# Which swaps improve a nanobody against the DjlA N-terminal domain?

What is the target? It is the N-terminal domain-containing protein of the co-chaperone DjlA, from a Gammaproteobacteria bacterium, and the sequence may be only one domain of it. DjlA proteins assist the chaperone DnaK.

Target sequence: MQLMEPGYLEGKSRSARAMRDLFIAGAILIAEADRGITEKERAVLKGFLGEAYAIDKLDSARLATLLPQRITDVKNETAFSQRMQVIRDLCLVASADKPVATGEVLVLNRIAEGLEVPLSFVEQSLDIPSDLD

Where does the binder sit? The site combines helical residues between T102 and E113, a second helical stretch from L119 to L126, the loop residue P118 between them, and a loop from I128 to D133. It offers greasy side chains such as V105, L119, V122 and I128, and acidic ones: E113, E123, D131 and D133.

What is the binder? It is a nanobody, a single antibody domain that binds through three loops, CDR1, CDR2 and CDR3. Both chains are numbered sequentially from their first residue.

Starting design: QVQLVESGGGLVQAGGSLRLSCAASGINFLFYTMAWYRQDPGKQRALVARITVGGIIDYDDSVKGRFTISRDNAKNTVHLQMNSLKPEDTAVYYCNAYNSSRGRNYWGQGTQVTVSS

Predicted complex (target, then binder):
């Protein structure tokens, strides 16, 4: 699947900046939730952030401490459809290296819960099988 | 088939401790809010403790500081550490798994906790 650059990554509005900040924190935490950022995850991140983006300069521990406030900022600054967009993009990062790891799902669920995005959307975006099958 | 199997109940003296466990099978565990409920004779089940899919924890006021809920996502288990037990904690305790987006709500068979004076 070709990744398209989301508009909020280039936007100058308060809502676009909040979405970008949350995406970066979520994406790095997802990518590092297992043992380090894989080459597939790095490629997906560069697809979102640009080839020259200094991914290795981001501090996942610091981003983890910022995550609750960044979730709140997006919740307060954006419409539901925008919150869905951020979750969809984060699911693409998590799906770079299947199967999706437990730690990646936990980060996604935390963000989706805080943004009031239905978890069915996360399940569908990650191709999680039905409990009955 | 979905199963929630509780264990760890029993008889304990006041001031003692018990650790309840609930083993879940047949569900995508990470997408379920897990909870412990209690039921007194003749009453509806009441929430004791809950841990959501995002890790948010809620306790009934009567157990705060004494009970700790946790989940082990690698083993598909949820636990309730029950410290400083009182006779009022005597009840049948049920494990619950809830996924609102799929409309799924599952219950275990219950485990008896009895706290003697």
């Amino acid at each position: 699947m070709q990744l398209m650059e989301p508009g909020y990554l280039e936007g100058k509005s308060r809502s676009a900046r909040a979405m970008r900040d949350l995406f970066i924190a979520g994406a790095i935490l997802i990518a590092e939730a297992d043992r380090g950022i894989t080459e597939k995850e790095r490629a997906v991140l560069k697809g979102f952030l640009g080839e020259a983006y200094a991914i290795d300069k981001l501090d996942s521990a610091r981003l983890a401490t910022l995550l609750p406030q960044r979730i709140t900022d997006v919740k307060n600054e954006t419409a539901f459809s925008q919150r869905m967009q951020v979750i969809r993009d984060l699911c693409l990062v998590a799906s770079a290296d299947k199967p999706v790891a437990t730690g990646e799902v936990l980060v996604l669920n935390r963000i989706a819960e805080g943004l009031e995005v239905p978890l069915s959307f996360v399940e569908q975006s990650l191709d999680i099988p039905s409990d009955l099958d | 088939q979905v199963q929630l199997v509780e264990s760890g109940g029993g008889l304990v003296q006041a001031g003692g401790s018990l650790r309840l466990s609930c083993a879940a099978s047949g569900i995508n565990f990470l997408f379920y809010t897990m909870a412990w409920y209690r039921q007194d004779p003749g009453k509806q089940r009441a929430l004791v403790a809950r841990i959501t899919v995002g890790g948010i924890i809620d306790y009934d006021d009567s157990v705060k500081g004494r009970f700790t809920i946790s989940r082990d996502n690698a083993k598909n288990t949820v636990h309730l550490q029950m410290n400083s037990l009182k006779p009022e904690d005597t009840a049948v305790y049920y494990c619950n798994a809830y996924n609102s987006s799929r409309g799924r709500n599952y219950w275990g068979q219950g485990t008896q906790v009895t706290v003697s004076s």

How is each variant judged? It is compared with the parent, the best design so far, and replaces it only if it ranks better. Every structure and outcome given here is a model's prediction, not a laboratory measurement.

## 1. F31L

What happens when F31 in CDR1 becomes leucine? The variant is predicted to diminish binding, so the starting design remains the parent. There, F31 lies against the target's V105, N109, V122, E123 and I128, a largely greasy pocket. The model finds no reliable placement for L31, so its new contacts can't be read. Leucine is also greasy but smaller and not aromatic, so it probably fills this pocket less well.

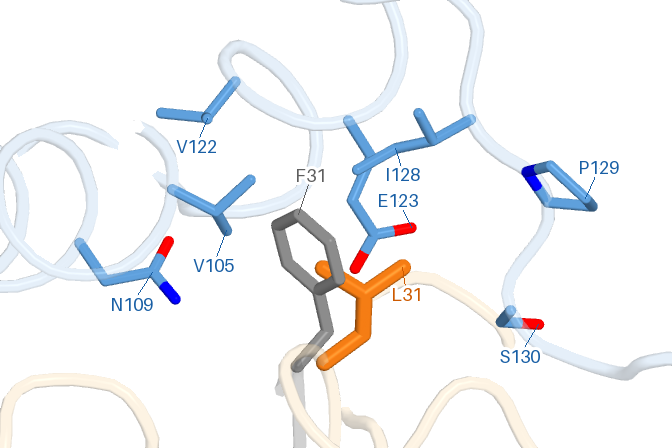
Close-up of F31L, with the old side chain gray, the new one orange and the target's V105, N109, V122, E123, I128, P129 and S130 blue. Each close-up shows one of several predicted models, with close polar atoms joined by dashes; the text counts only contacts that most of the models share.

## 2. F31L, R102D and R104T

What if F31L is joined by two CDR3 swaps, R102D and R104T? This variant comes out behind in the prediction, and the parent stays. In the parent, R102 forms a salt bridge with the target's E123, while R104 only just reaches the target's D131. None of the three new side chains is placed with confidence. R102D puts a negative charge where a positive one met an acid, which may hurt, but the three swaps can't be told apart here.

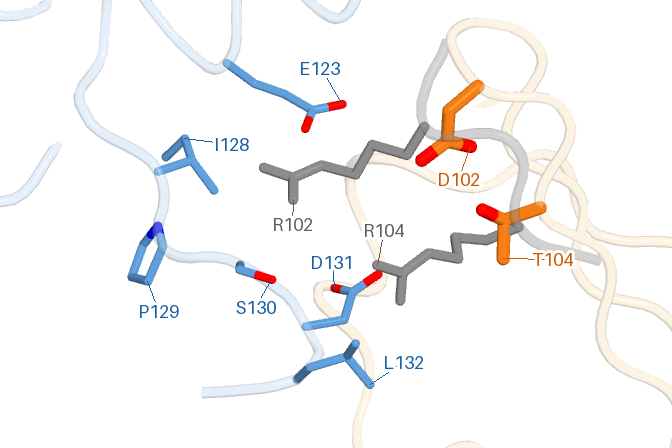
Close-up of R102D and R104T, laid onto the earlier design's pose, with the target's E123, I128, P129, S130, D131 and L132.

## 3. V53T

Can V53 in CDR2 become threonine, which is similar in size but carries a hydroxyl? By the model, the variant is less likely to bind, and it is not carried forward. V53 rests on the target's N109 and L119. Where T53 would sit is uncertain, so the comparison is one-sided. A plausible reason is that the added polarity is a poor match for L119.

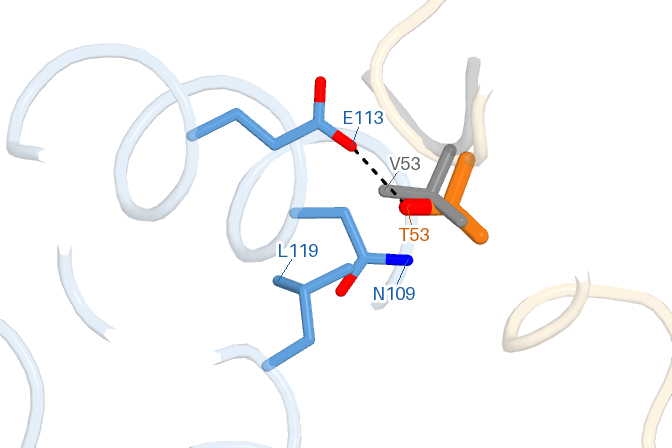
Close-up of V53T, with the target's N109, E113 and L119.

## 4. S101D

What does a negative charge do at position 101 in CDR3, where the parent has serine? S101D is predicted to boost binding and becomes the new parent. The S101 side chain hydrogen-bonds to the backbone of the target's S120 and touches that residue. D101 hydrogen-bonds to the backbone of both L119 and S120, and also rests on P118. The likely benefit is a charged, strongly polar side chain facing polar backbone groups.

Other contacts shift too. N28 gains a hydrogen bond to the target's E123, while N99 loses its own.

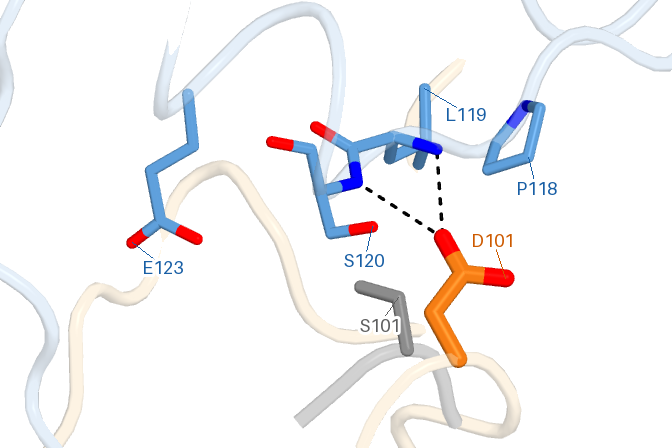
Close-up of S101D, with the target's P118, L119, S120 and E123.

## 5. R104D

Does position 104 in CDR3 accept the same change to aspartate? R104D comes out behind in the prediction, so the parent holds. R104 lies against the target's L132, whereas D104 has no lasting contact with the target. The salt bridge between R102 and the target's E123 disappears as well, as do N28's contacts with D131. With the target's D131 and D133 in the same loop as L132, a negative charge here probably meets repulsion.

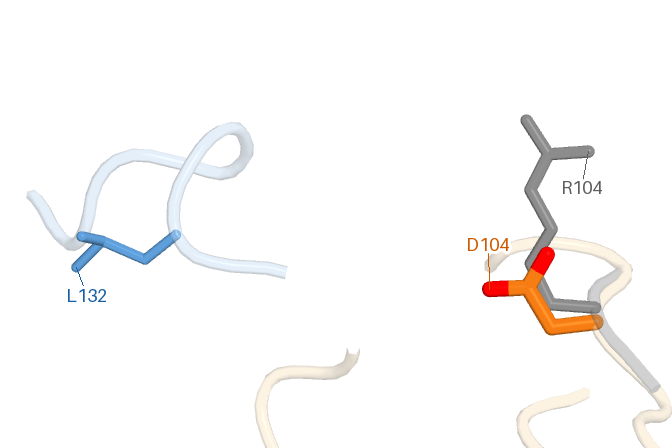
Close-up of R104D, with the target's L132.

## 6. G54S

What if G54 in CDR2 gains a small hydroxyl side chain? The variant is less likely to bind, by the model, and the parent is unchanged. G54 makes a hydrogen bond from its backbone to the target's E113. S54 hydrogen-bonds to E113 through its side chain and also touches R110. On contacts alone this looks like a fair exchange or better, so they don't explain the result.

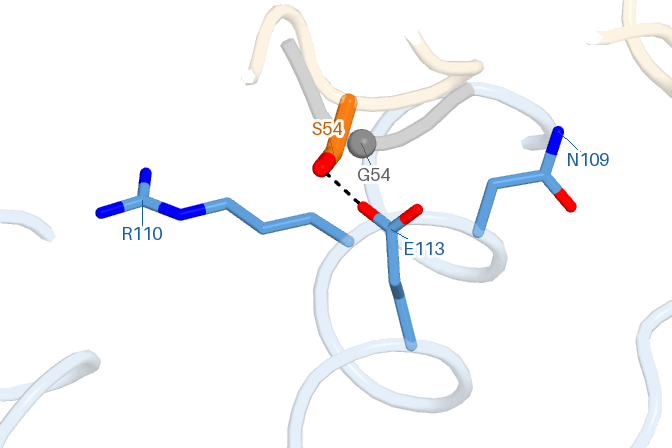
Close-up of G54S, with the target's N109, R110 and E113.

## 7. V53N

How does V53 fare as asparagine, a more polar choice than threonine? V53N is predicted to diminish binding by a wide margin, and it is set aside. The parent's valine covers the target's N109 and L119, but N53 has no dependable position in the model. As with V53T, the probable cause is polarity replacing a greasy surface beside L119.

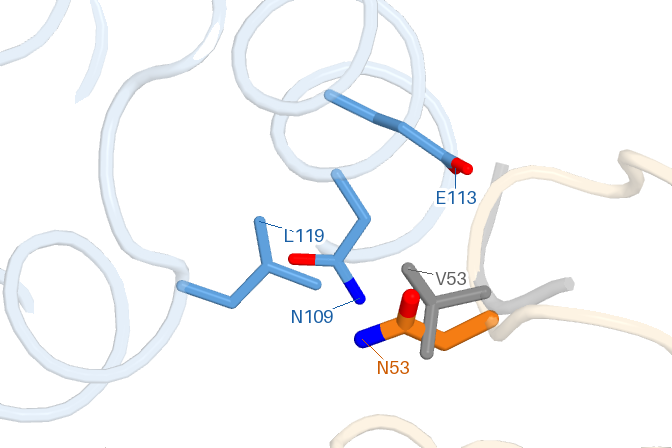
Close-up of V53N, with the target's N109, E113 and L119.

## 8. D101S, R102S and R104L

What if three CDR3 positions change together, D101S, R102S and R104L, the first restoring the starting serine? The variant comes out behind, and the parent keeps its place. S101 hydrogen-bonds only to the backbone of the target's L119 and touches S120, without D101's second backbone partner or its contact with P118. S102 still reaches L132 but has no salt bridge with E123. L104 lies on L132 just as R104 did. Losing charged contacts is the likely theme, though no single swap can be blamed.

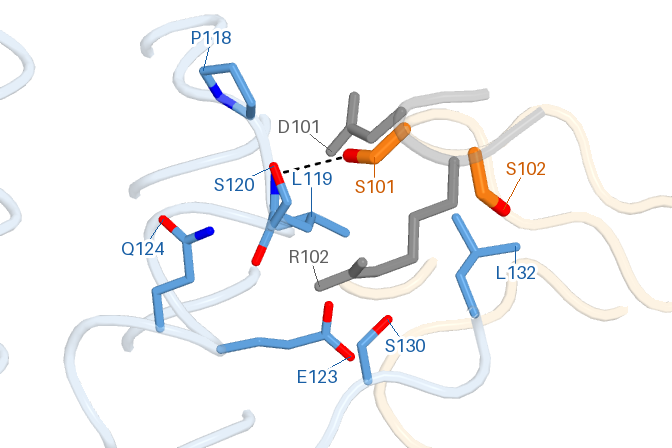
Close-up of D101S and R102S, with the target's P118, L119, S120, E123, Q124, S130 and L132.

## 9. I27V, Y32K and Y98D

What do two CDR1 swaps, I27V and Y32K, do alongside Y98D in CDR3? Together they are predicted to boost binding, and this variant becomes the parent. Y32 had a hydrogen bond to the target's D131, and K32 has a salt bridge with it. V27 rests on D131, which I27 only grazed. Position 98 has no steady target contact before or after.

The binder's Q1 and G26 also gain backbone hydrogen bonds with L132. Pairing lysine with an acid is a reasonable explanation, but the swaps arrive together and the credit is shared.

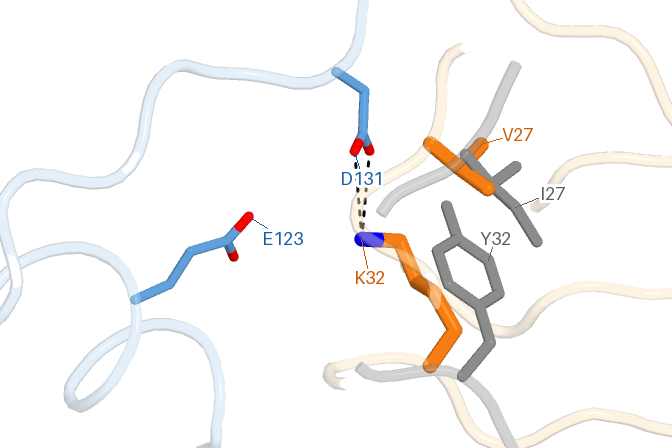
Close-up of Y32K and I27V, with the target's E123 and D131.

## 10. G55R

Can G55 in CDR2, at the edge of the target's E113, carry a long positive side chain? G55R comes out far behind in the prediction, and the parent stays. Despite the nearby acid, R55 settles into no lasting contact with the target. Elsewhere, Q1 loses its backbone hydrogen bond with L132 and N28 its contact with E123, while D101 touches P118 and S120 more firmly. These shifts don't account for so large a drop; the bulk of arginine in place of glycine may be poorly tolerated.

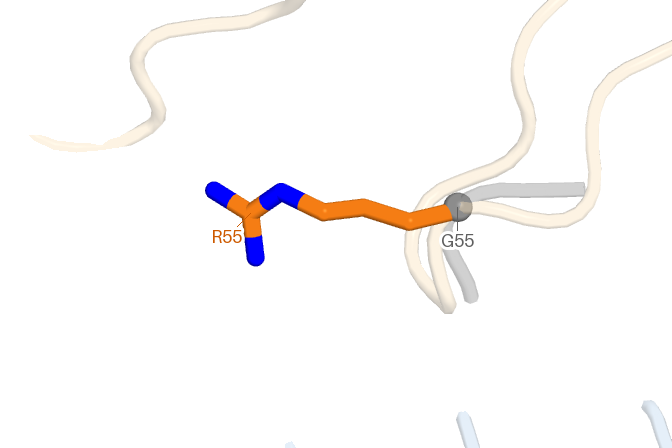
Close-up of G55R, where no target residue is close enough to be drawn.

## 11. D101Y

What if D101 becomes tyrosine, trading charge for a large aromatic ring? The model rates this variant less likely to bind, so D101 remains. In the current parent, D101 sits only loosely near the target's P118, L119 and S120. Y101 lies on S120 and hydrogen-bonds to E123, but Q1 and N28 lose contacts with L132 and E123. The new contacts look respectable, so the reason is unclear; perhaps a compact charge suits this spot better than a bulky ring.

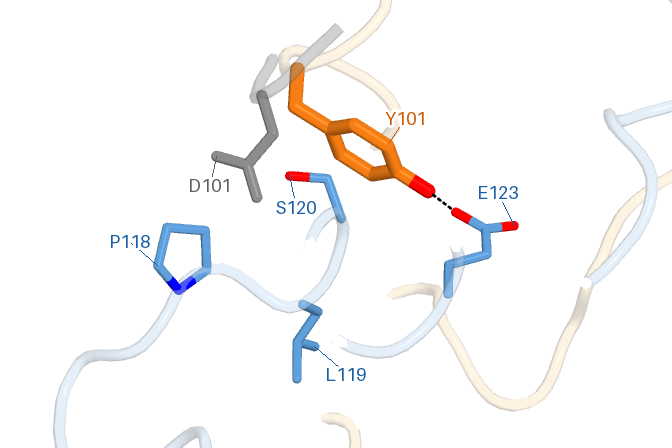
Close-up of D101Y, with the target's P118, L119, S120 and E123.

## 12. R102D

What does R102D do without other swaps? It comes out level with the parent, which is therefore kept. R102 has a salt bridge with the target's E123, and D102 instead places like charge near it. That should cost something, but D101 now hydrogen-bonds to the backbone of L119 and S120 and rests on P118. These gains may offset the lost salt bridge.

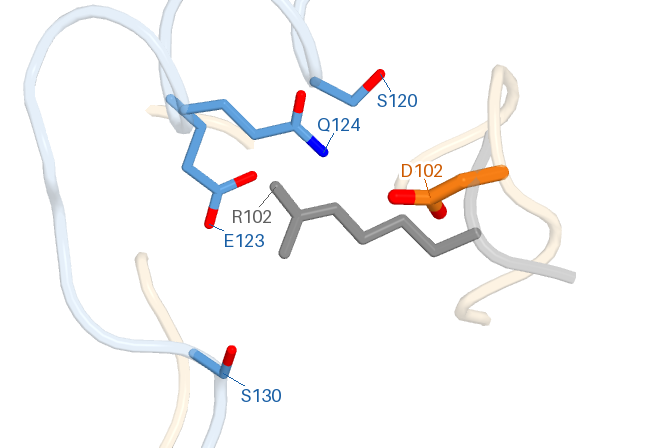
Close-up of R102D, with the target's S120, E123, Q124 and S130.

## 13. G54S

What does G54S do in the present parent, which now carries V27, K32 and D98? Here it is predicted to boost binding, and the variant becomes the parent. The contact change is the same as before: G54's backbone hydrogen bond to the target's E113 gives way to one from the S54 side chain, plus contact with R110. A small polar side chain plausibly suits these charged neighbors. Yet the same swap ranked worse in the earlier parent, so its value seems to depend on the rest of the binder, in a way the contacts don't reveal.

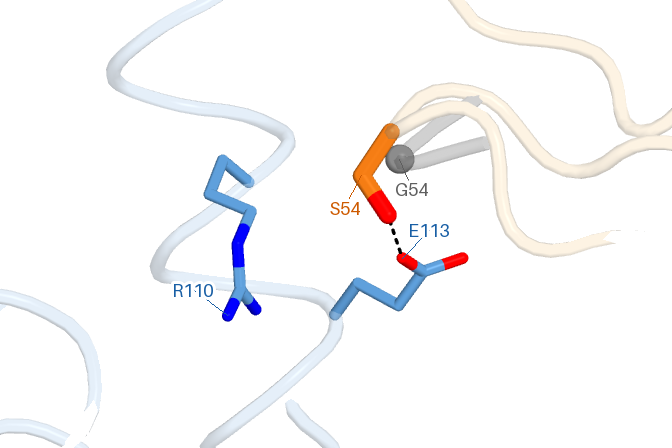
Close-up of G54S, with the target's R110 and E113.

## 14. V27I

Does it matter if V27 returns to the starting isoleucine? The variant ranks about even with the parent, so V27 stays. Both side chains rest on the target's D131. They are both greasy and differ little in size, which probably explains the tie. It also suggests that I27V contributed little to the earlier three-swap gain, leaving Y32K and Y98D as the likelier sources.

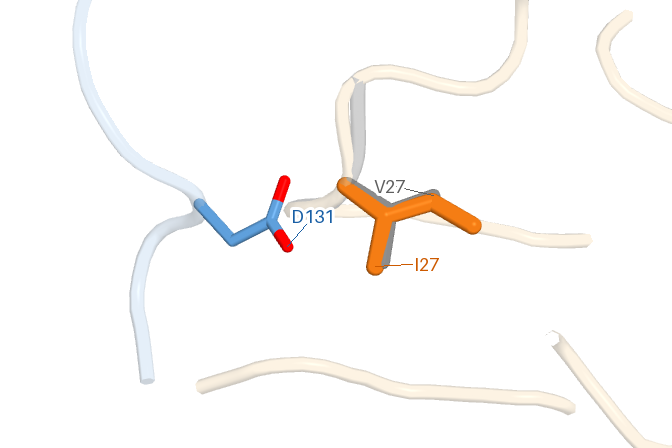
Close-up of V27I, with the target's D131.

## 15. L30I, F31T and Y106H

What if L30I and F31T in CDR1 are combined with Y106H in CDR3? Binding is predicted to diminish greatly, and the parent is retained. L30 lies on the target's T102 and V105 and makes a backbone hydrogen bond to N109. F31 fills its greasy pocket, and Y106 touches and hydrogen-bonds to both D131 and D133. The model places none of the replacements confidently. Swapping phenylalanine for small, polar threonine is a likely contributor, but the three effects can't be separated.

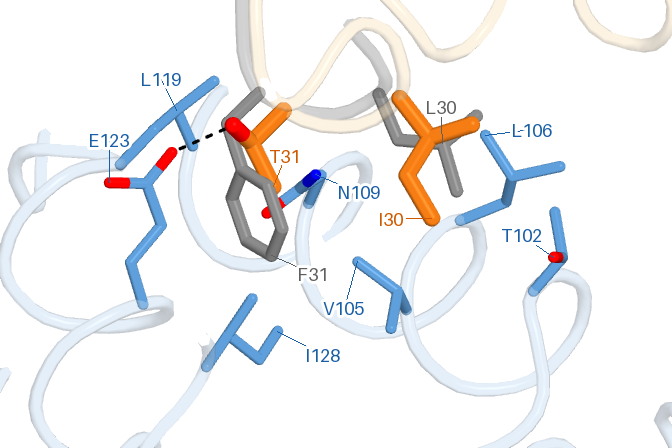
Close-up of F31T and L30I, with the target's T102, V105, L106, N109, L119, E123 and I128.

## 16. T33N

What does asparagine do at position 33 in CDR1, where T33 has no steady target contact? T33N comes out ahead in the prediction and becomes the parent. N33 comes just within reach of the target's E113 and L119. Its longer polar side chain may help near E113, but so slight a contact is thin evidence for the gain.

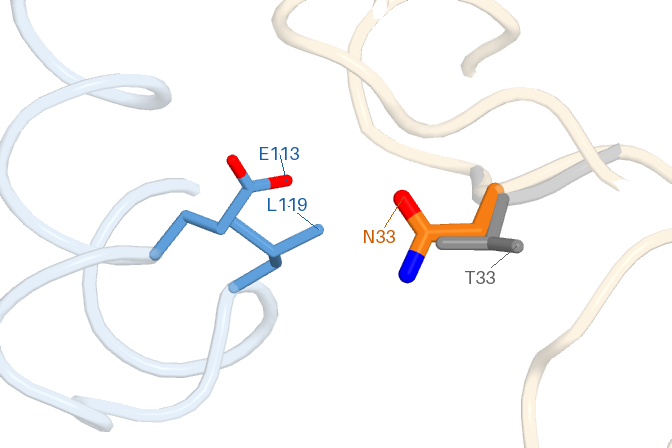
Close-up of T33N, with the target's E113 and L119.

## 17. F31L

And F31L in this much-changed parent? Once more, the variant is less likely to bind, by the model, and the parent stands. F31 now touches the target's V105, N109, V122, E123, L126 and I128. L31 is placed this time, but it keeps only V122 and E123. The smaller, non-aromatic side chain probably can't span the pocket.

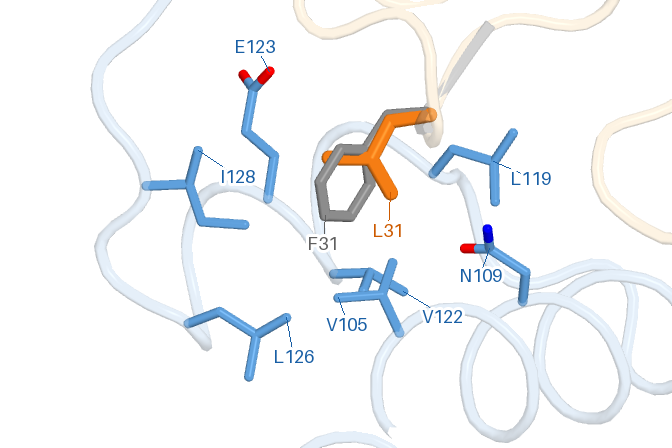
Close-up of F31L, with the target's V105, N109, L119, V122, E123, L126 and I128.

## Which design ends up best?

The parent from the T33N variant is the overall best, and it is predicted to bind far better than the starting design. It carries I27V, Y32K, T33N, G54S, Y98D and S101D.

Final design: QVQLVESGGGLVQAGGSLRLSCAASGVNFLFKNMAWYRQDPGKQRALVARITVSGIIDYDDSVKGRFTISRDNAKNTVHLQMNSLKPEDTAVYYCNADNSDRGRNYWGQGTQVTVSS

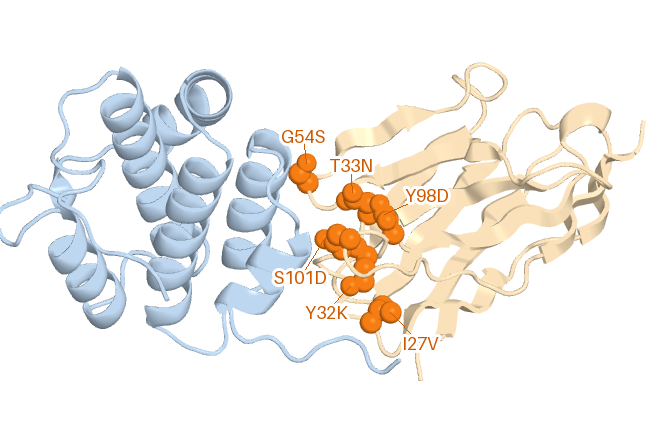
The whole final complex, with the target pale blue, the binder pale orange and the side chains that differ from the start shown as orange spheres.

## What does this target want from a binder?

The predictions favor a greasy core with charged and polar contacts around it. At position 31, they favor a large aromatic side chain for the pocket around V105, V122 and I128: leucine ranks worse in two different parents. At position 53, they favor valine against N109 and L119, with threonine worse and asparagine far worse. L30 and Y106 also make contacts in the final model, but they were changed only together with F31, so their own weight is unknown.

Around the acidic residues, position 104 favors arginine. Aspartate alone ranks worse there, while threonine and leucine were tried only in company. Lysine at 32 pairs with D131 and belongs to a favorable set, though its own share is unproven. A positive charge is no universal remedy, since G55R ranks far worse, and R102's salt bridge with E123 seems dispensable, since R102D alone changes little.

At position 101, a compact acid facing the backbone of L119 and S120 is favored over the starting serine and over tyrosine. Serine at 54 and asparagine at 33 help in the later parents, but serine at 54 ranked worse in an earlier one, so a swap's value can change with its surroundings. The clearest things to avoid are a smaller side chain at 31, polarity at 53, a negative charge at 104 and arginine at 55.